# Tuning a nanobody against the RNA polymerase omega subunit

The surface this nanobody covers is mostly helical, with greasy side chains lying among charged and polar ones. It belongs to the omega subunit of DNA-directed RNA polymerase from Planctomycetota.

Target sequence: MEELKEEYIINKVGGRFKLSTLIQKRLVALNAGSRPLVTIASENKMEIVLEEIKQDKIHLDMSNEVRITGEGEGGQFFDDFGGDL

Starting nanobody: QVQLQESGGGLVQPGGSLRLSCAASGRASSIYEDGWFRQAPGKGREFVASIFSALGLTDYTDSVKGRFTISRDNAKNTMYLQMNNLKPEDTATYYCARWNFFTLSYSESAVDHWGQGTQVTVSS

The predicted pose of the binder on its target:
Amino acid sequence: MEELKEEYIINKVGGRFKLSTLIQKRLVALNAGSRPLVTIASENKMEIVLEEIKQDKIHLDMSNEVRITGEGEGGQFFDDFGGDL
Amino acid sequence: QVQLQESGGGLVQPGGSLRLSCAASGRASSIYEDGWFRQAPGKGREFVASIFSALGLTDYTDSVKGRFTISRDNAKNTMYLQMNNLKPEDTATYYCARWNFFTLSYSESAVDHWGQGTQVTVSS
């Protein structure tokens, strides 16, 4: 189970480079005052971002901008496994 | 101030198993990736396996995939390498290592902290 979740995270964000970019950009947004998308006991922004990724709350779009996953286009056809852009 | 201490090396026959441990002291950080490198005589240190504990992500060099398993016990601040079906070419000094995930590199030059090394010898 954990191996499948790990592979899912990597494939969804497009590799370790894009994962690093997603994390860093989201940290910048939280430091600038954006609202966290998860509730955890820690106020550590890195831990908040990592939890947002674990819960599939954010992703990186084709322009390398952070987007909230599933916002505004729910059941659109390109939500097939590879369609989360 | 991070210190890494390996244990569990030894002599084993081909096909055998060993479990290496790496105990860490010092503060944990969400940015650390931990892992194992190995060095055969006359060669540089080469990447073996990594774990980014913050997301549970692991990676392996091709020659050990399916035989080695990296894991971490965060309560004990200890990382493990389970090595199964060992081969003579796995003979090396094994080092635990810690580096910043954001370097995106498995080069020995990117490593921030090294353990002292533990010898693994696979021989009849």

Numbering runs sequentially along each chain rather than following an antibody scheme. Every structure here, and every gain, loss or tie, is computed rather than measured.

The nanobody meets the target with its three binding loops, CDR1, CDR2 and CDR3. Each mutant is built on the current lead, the best design so far, and compared with it.

## 1. Positions 55 and 56

Q: In CDR2, L55 rests against the target's L19, L50 and K54, while G56 makes no lasting contact. How do L to F at position 55 and G to L at position 56 rate?

A: Neutral, most likely, so the lead stays. F55 keeps those partners and adds I53, and the binder's I31 picks up M46, but L56 finds nothing. Leucine may already cover this patch well enough.

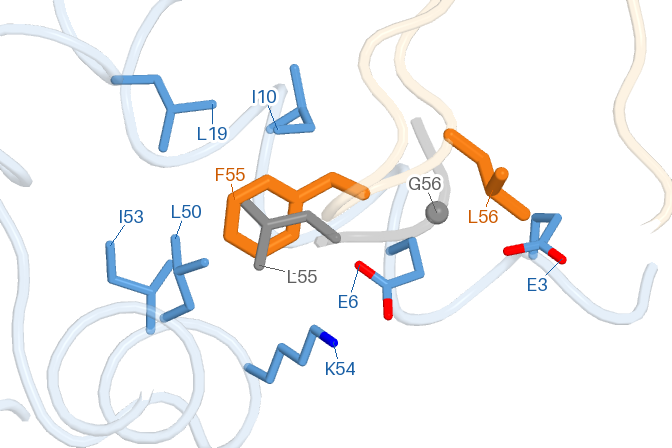
L to F at 55 and G to L at 56 near target L19, L50, I53 and K54, with old side chains gray, new ones orange and target residues blue. These views use one predicted model apiece and draw its polar contacts as dashes; a bond that most other predictions lack is treated as absent in the text.

## 2. Positions 54, 57 and 102

Q: The binder's A54 touches target L50, L57 grazes L19, and F102 in CDR3 covers S20, I23 and M46. Is A to S at position 54, with L to Y at 57 and F to Y at 102, a gain, a loss or neutral?

A: A predicted loss, with no reliable placement on the target. Each mutation brings a hydroxyl toward largely greasy partners, which may be costly, but their effects cannot be separated.

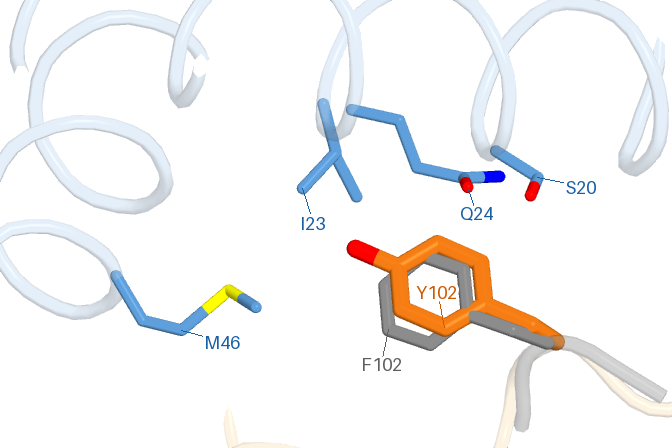
F to Y at 102, with target S20, I23, Q24 and M46.

## 3. Position 106

Q: Y106 in CDR3 leans on the target's R16. Before I order Y to F at position 106, is it expected to hurt binding?

A: No, it is predicted to help, and this mutant becomes the current lead. F106 still lies against R16. The ring seems sufficient, though the unchanged contact does not explain why removing the hydroxyl helps.

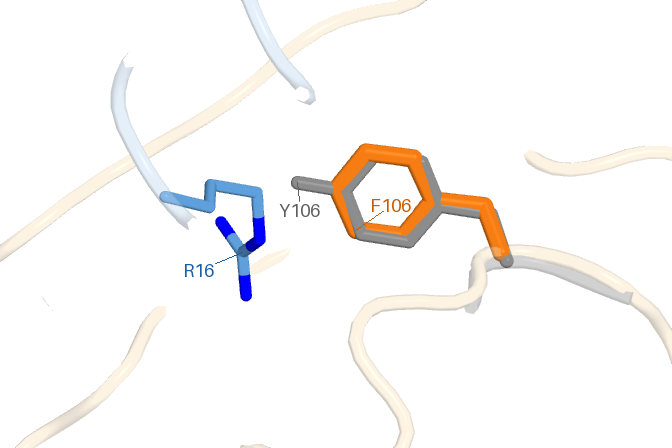
Y to F at 106, beside target R16.

## 4. Positions 58 and 104

Q: The binder's T58 has no regular partner, while L104 sits against target R16, F17 and S20. How do T to H at position 58 and L to E at position 104 alter recognition?

A: Predicted recognition worsens sharply, and the model cannot settle on a binding mode. Glutamate might seem a match for R16, but it puts a charge beside F17, where leucine offers a nonpolar surface. H58 could also contribute.

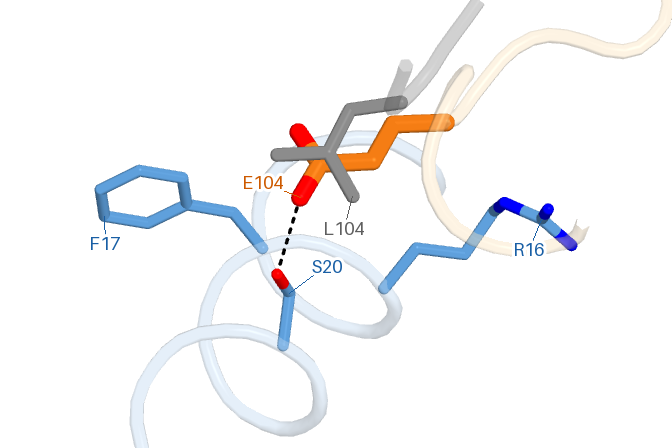
L to E at 104, with target R16, F17 and S20.

## 5. Positions 54 and 104

Q: A54 meets the target's L50, and L104 spans R16, F17 and S20. With A to H at position 54 and L to F at position 104, would the binder lose grip?

A: Yes, its modelled grip loosens greatly. H54 keeps L50 and the binder's L55 gains K54, but F104 holds only S20. A flat ring may fit this spot less well than branched leucine, although histidine may share the blame.

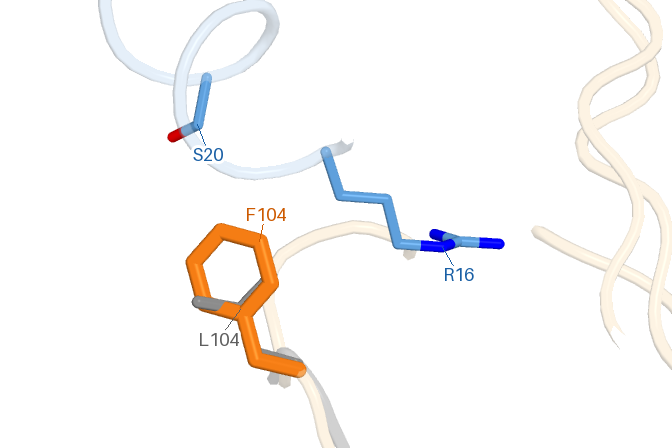
L to F at 104, with target R16 and S20.

## 6. Position 57

Q: L57 in CDR2 only brushes the target's R16 and L19. Is L to V at position 57 likely to harm binding?

A: No, it is likely neutral, and the lead is unchanged. V57 still brushes L19. Such a peripheral side chain probably has little to lose by shrinking.

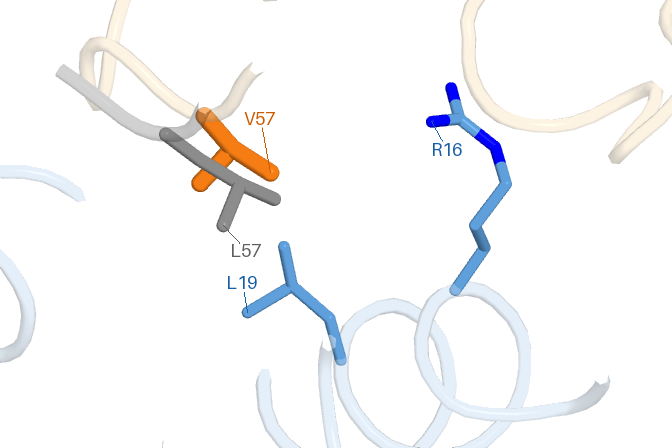
L to V at 57, near target R16 and L19.

## 7. Positions 59, 101 and 106

Q: The binder's D59 forms salt bridges with target K12 and R16, F101 covers R16, L19 and S20, and F106 touches R16. How do D to E at position 59, F to L at 101 and F to W at 106 rate?

A: Very harmful, most likely, and no convincing complex emerges. Each swap looks conservative, yet all three reshape the surroundings of R16, perhaps more than that site tolerates.

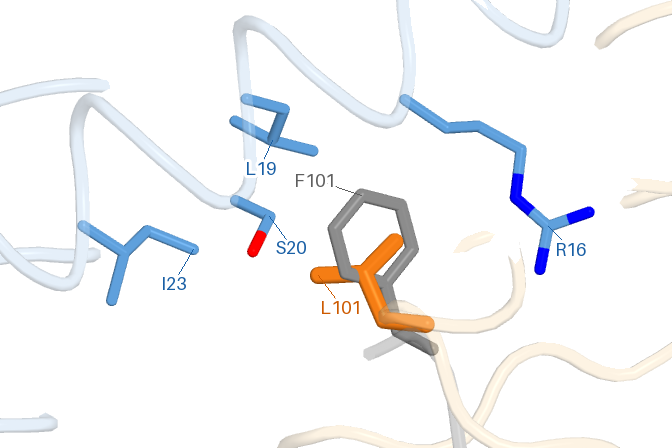
F to L at 101, with target R16, L19, S20 and I23.

## 8. Positions 30 and 104

Q: S30 in CDR1 skims the target's M46 and L50, and L104 lies on R16, F17 and S20. Gain, loss or neutral for S to W at position 30 with L to Y at position 104?

A: A large predicted loss, leaving the binder's placement uncertain. This is a second setback involving a ring at 104, though the bulky tryptophan could also be responsible.

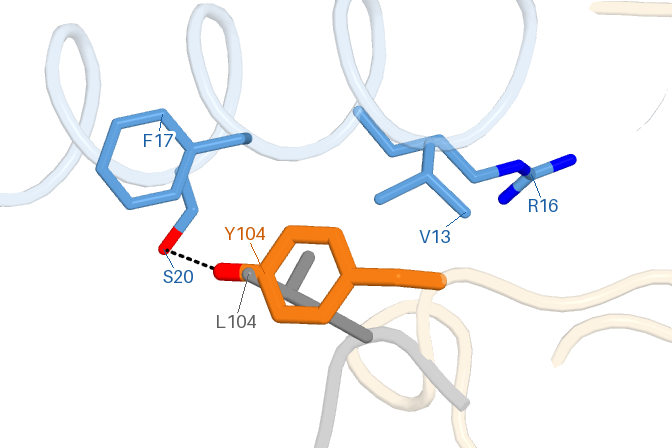
L to Y at 104, with target V13, R16, F17 and S20.

## 9. Positions 30 and 31

Q: S30 has only slight contact with target M46 and L50, while its neighbour I31 presses on M46. If I order S to L at position 30 with I to S at position 31, should I expect weaker binding?

A: No, predicted binding improves, giving a new current lead. L30 settles against M46, E47 and L50, while S31 only skims M46. The binder shifts, bringing its L55 against K54 and its L57 against I10. Moving the greasy side chain along by one position plausibly covers this patch better.

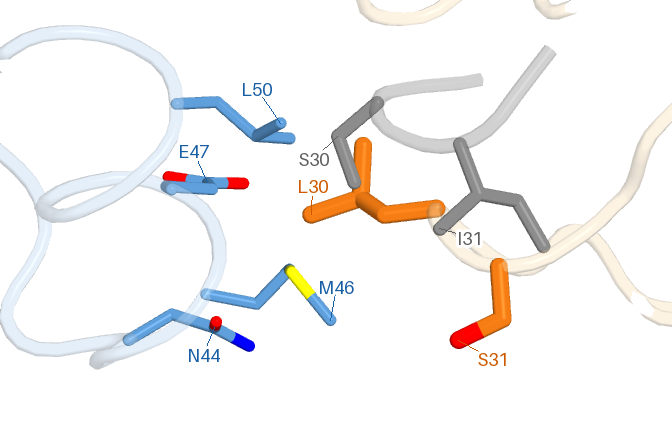
S to L at 30 and I to S at 31, with target N44, M46, E47 and L50.

## 10. Position 102

Q: F102 now reaches the target's S20, I23, Q24 and M46. What does F to L at position 102 do to recognition?

A: Recognition is predicted to worsen. L102 retains S20 and I23 but loses Q24 and M46, and a new contact between binder F52 and target L50 does not compensate. Leucine appears too small to span the site.

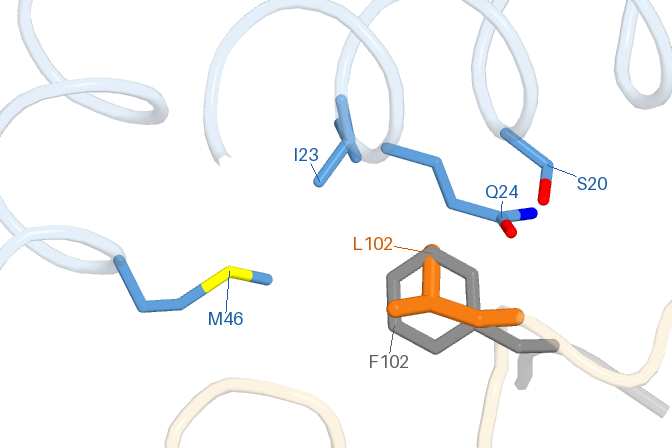
F to L at 102, with target S20, I23, Q24 and M46.

## 11. Positions 52 and 102

Q: F52 in CDR2 grazes target I23, and F102 bridges S20, I23, Q24 and M46. Would F to M at position 52 with F to P at position 102 loosen the grip?

A: Yes, severely in the prediction, which offers no dependable docking. Two rings disappear near I23, and proline may also distort CDR3.

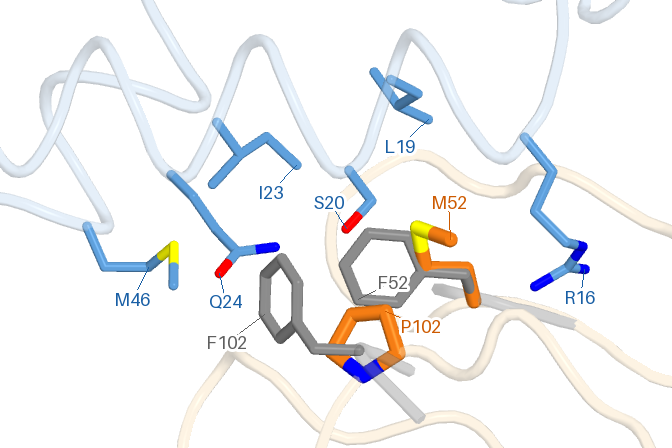
F to P at 102 and F to M at 52, with target L19, S20, I23, Q24 and M46.

## 12. Positions 30, 102 and 104

Q: L30 covers the target's M46, E47 and L50; F102 covers S20, I23, Q24 and M46; L104 covers R16, F17 and S20. Are L to R at position 30, F to K at 102 and L to N at 104 likely to be harmful?

A: Yes, likely very harmful, with no clear bound arrangement. Three hydrophobic contacts turn charged or polar at once, probably costing more than any pairing of R30 with E47 could repay.

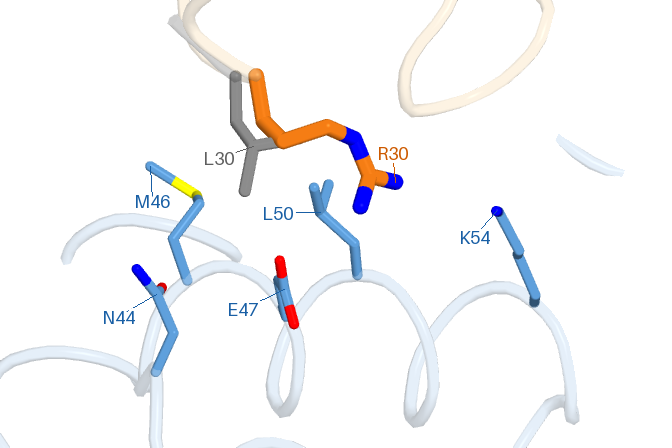
L to R at 30, with target M46, E47 and L50.

## 13. Positions 55, 58 and 59

Q: The binder's L55 contacts target L19, L50, I53 and K54, while T58 just reaches I10 and D59 just reaches R16. How do L to M at position 55, T to I at 58 and D to N at 59 rate?

A: Most likely neutral, so the lead holds. M55 keeps all four partners, I58 has none, and N59 stays marginally near R16. Position 55 seems to accept several sizeable hydrophobic residues.

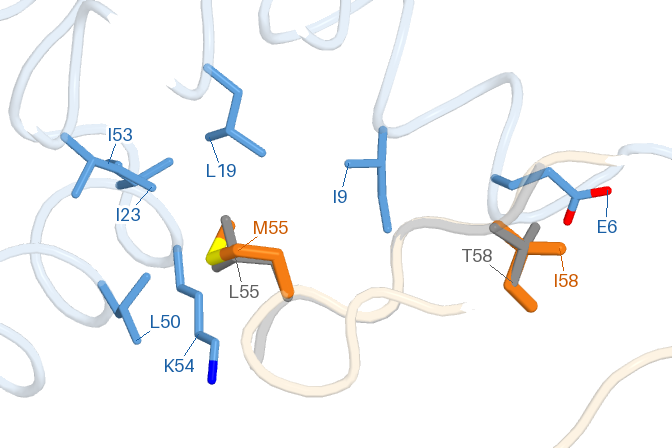
L to M at 55 and T to I at 58, with target L19, L50, I53 and K54.

## 14. Position 101

Q: F101 lies across the target's R16, L19 and S20. Is F to W at position 101 a gain, a loss or neutral?

A: A computed loss. W101 adds I23 and the binder's F106 gains K12, but its L57 lets go of I10. The larger ring may nudge the binder out of its best fit, so more contact need not mean improvement.

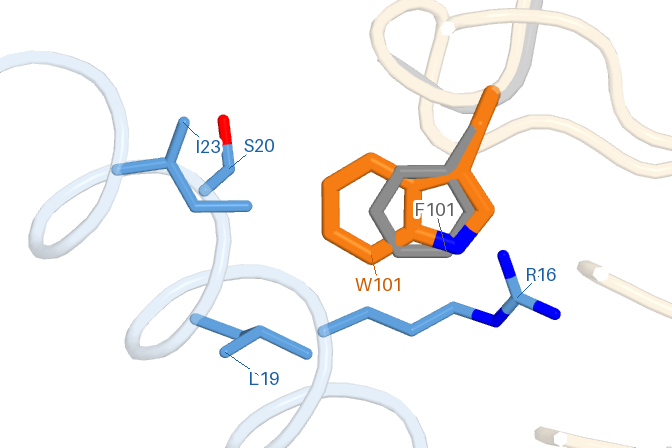
F to W at 101, with target R16, L19, S20 and I23.

## 15. Position 101 again

Q: F101 has the same target partners, R16, L19 and S20. Before F to H at position 101 goes on the order sheet, is it expected to hurt?

A: Yes, predicted binding suffers badly. H101 hydrogen-bonds to R16 but gives up the close packing against all three. One polar bond seems a poor substitute for a well-fitted nonpolar ring.

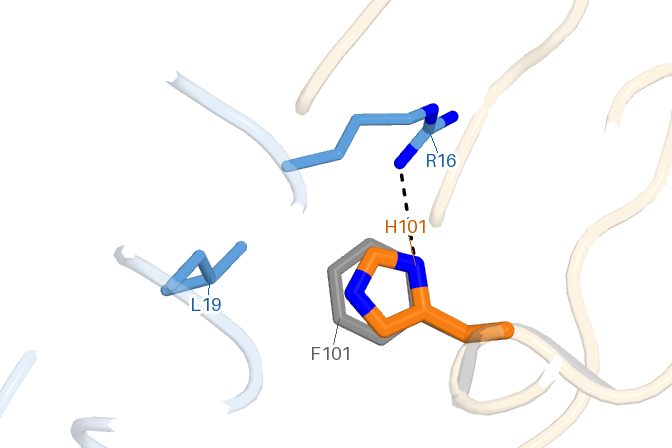
F to H at 101, with target R16 and L19.

## 16. Positions 30, 54 and 106

Q: L30 touches target M46, E47 and L50, A54 touches L50, and F106 touches R16. How do L to I at position 30, A to P at 54 and F to Y at 106 change recognition?

A: It worsens in the model. I30 keeps its partners, P54 keeps L50 and adds a backbone hydrogen bond to K54, and Y106 hydrogen-bonds to R16. Undoing mutant 3's improvement is a plausible cause, though not an isolated one.

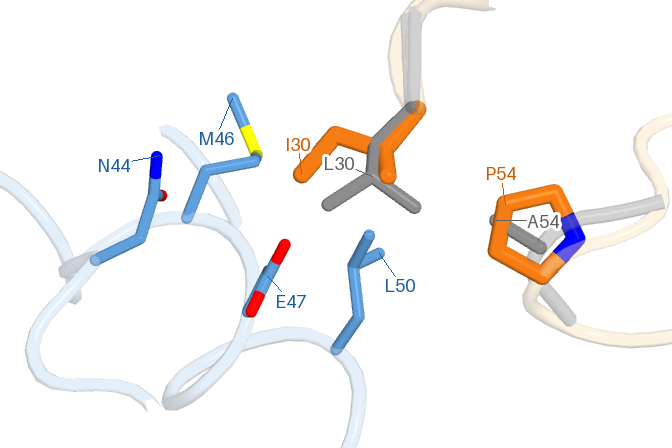
L to I at 30 and A to P at 54, with target M46, E47 and L50.

## 17. Positions 54, 104 and 106

Q: A54 rests on the target's L50, L104 on R16, F17 and S20, and F106 on R16. Would A to P at position 54, L to G at 104 and F to R at 106 cost the binder grip?

A: Yes, its predicted grip loosens. P54 again touches L50 and hydrogen-bonds to K54 through the backbone. However, G104 loses leucine's contacts and R106 places a positive charge against R16, either of which could explain the decline.

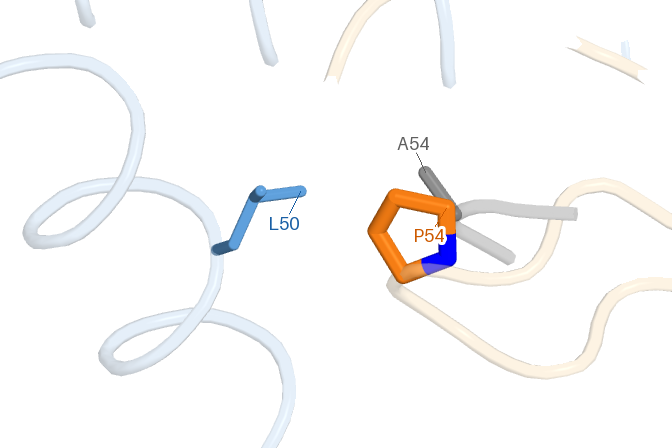
A to P at 54, beside target L50.

## 18. Positions 28, 54 and 57

Q: A28 in CDR1 stays clear of the target, A54 meets its L50, and L57 lies against I10 and R16. Are A to T at position 28, A to P at 54 and L to V at 57 likely to harm binding?

A: No, they are likely beneficial, and the mutant becomes the current lead. T28 makes no lasting contact, P54 keeps L50, and V57 merely brushes L19. These contacts do not explain the gain. Proline might stiffen CDR2, but it never appears alone and also features in two losing mutants.

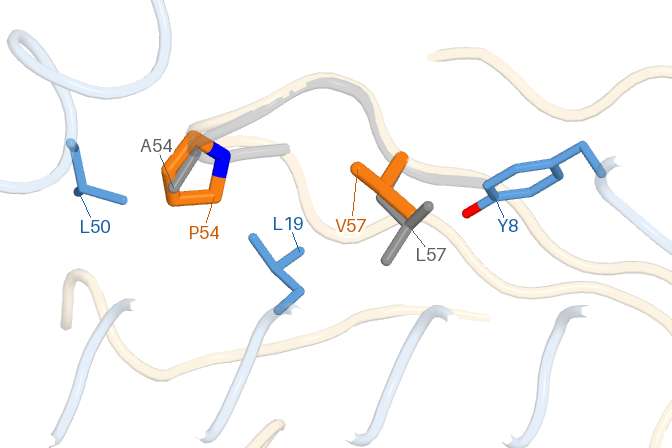
L to V at 57 and A to P at 54, with target Y8, L19 and L50.

## What this target wants

Mutant 18 is the best design overall, carrying the mutations from mutants 3, 9 and 18. It is predicted to bind far better than the starting nanobody, with moderate confidence in the modelled interface.

Final sequence: QVQLQESGGGLVQPGGSLRLSCAASGRTSLSYEDGWFRQAPGKGREFVASIFSPLGVTDYTDSVKGRFTISRDNAKNTMYLQMNNLKPEDTATYYCARWNFFTLSFSESAVDHWGQGTQVTVSS

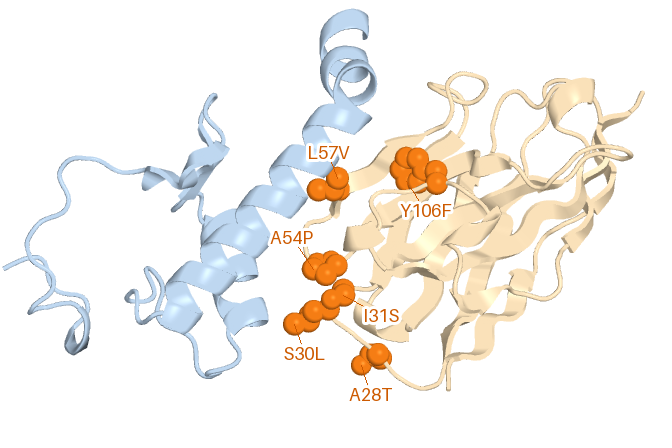
The final complex, with the target pale blue, the binder pale orange and side chains that differ from the start as orange spheres.

The predictions favor a hydrophobic CDR3 fitted around the target's R16, F17, L19, S20 and I23. Phenylalanine beats tryptophan and histidine at binder position 101, leucine at 102, and tyrosine at 106. Leucine looks worth keeping at 104, where every replacement loses, though always alongside other mutations.

On the target's M46 and L50 patch, the predictions favor leucine at binder position 30, paired with serine at 31. F52, P54 and L55 also cover L50, and 55 appears to accept phenylalanine or methionine. In the final model, the binder's E33 and D59 form salt bridges with R16, and its Y60 makes a backbone hydrogen bond to K12. E33 is untested, and a mutant with asparagine at 59 ties with its lead.

The predictions argue against trading the hydrophobic CDR3 contacts for polar or charged ones, even when a hydrogen bond results, and against assuming that a bigger ring fits better.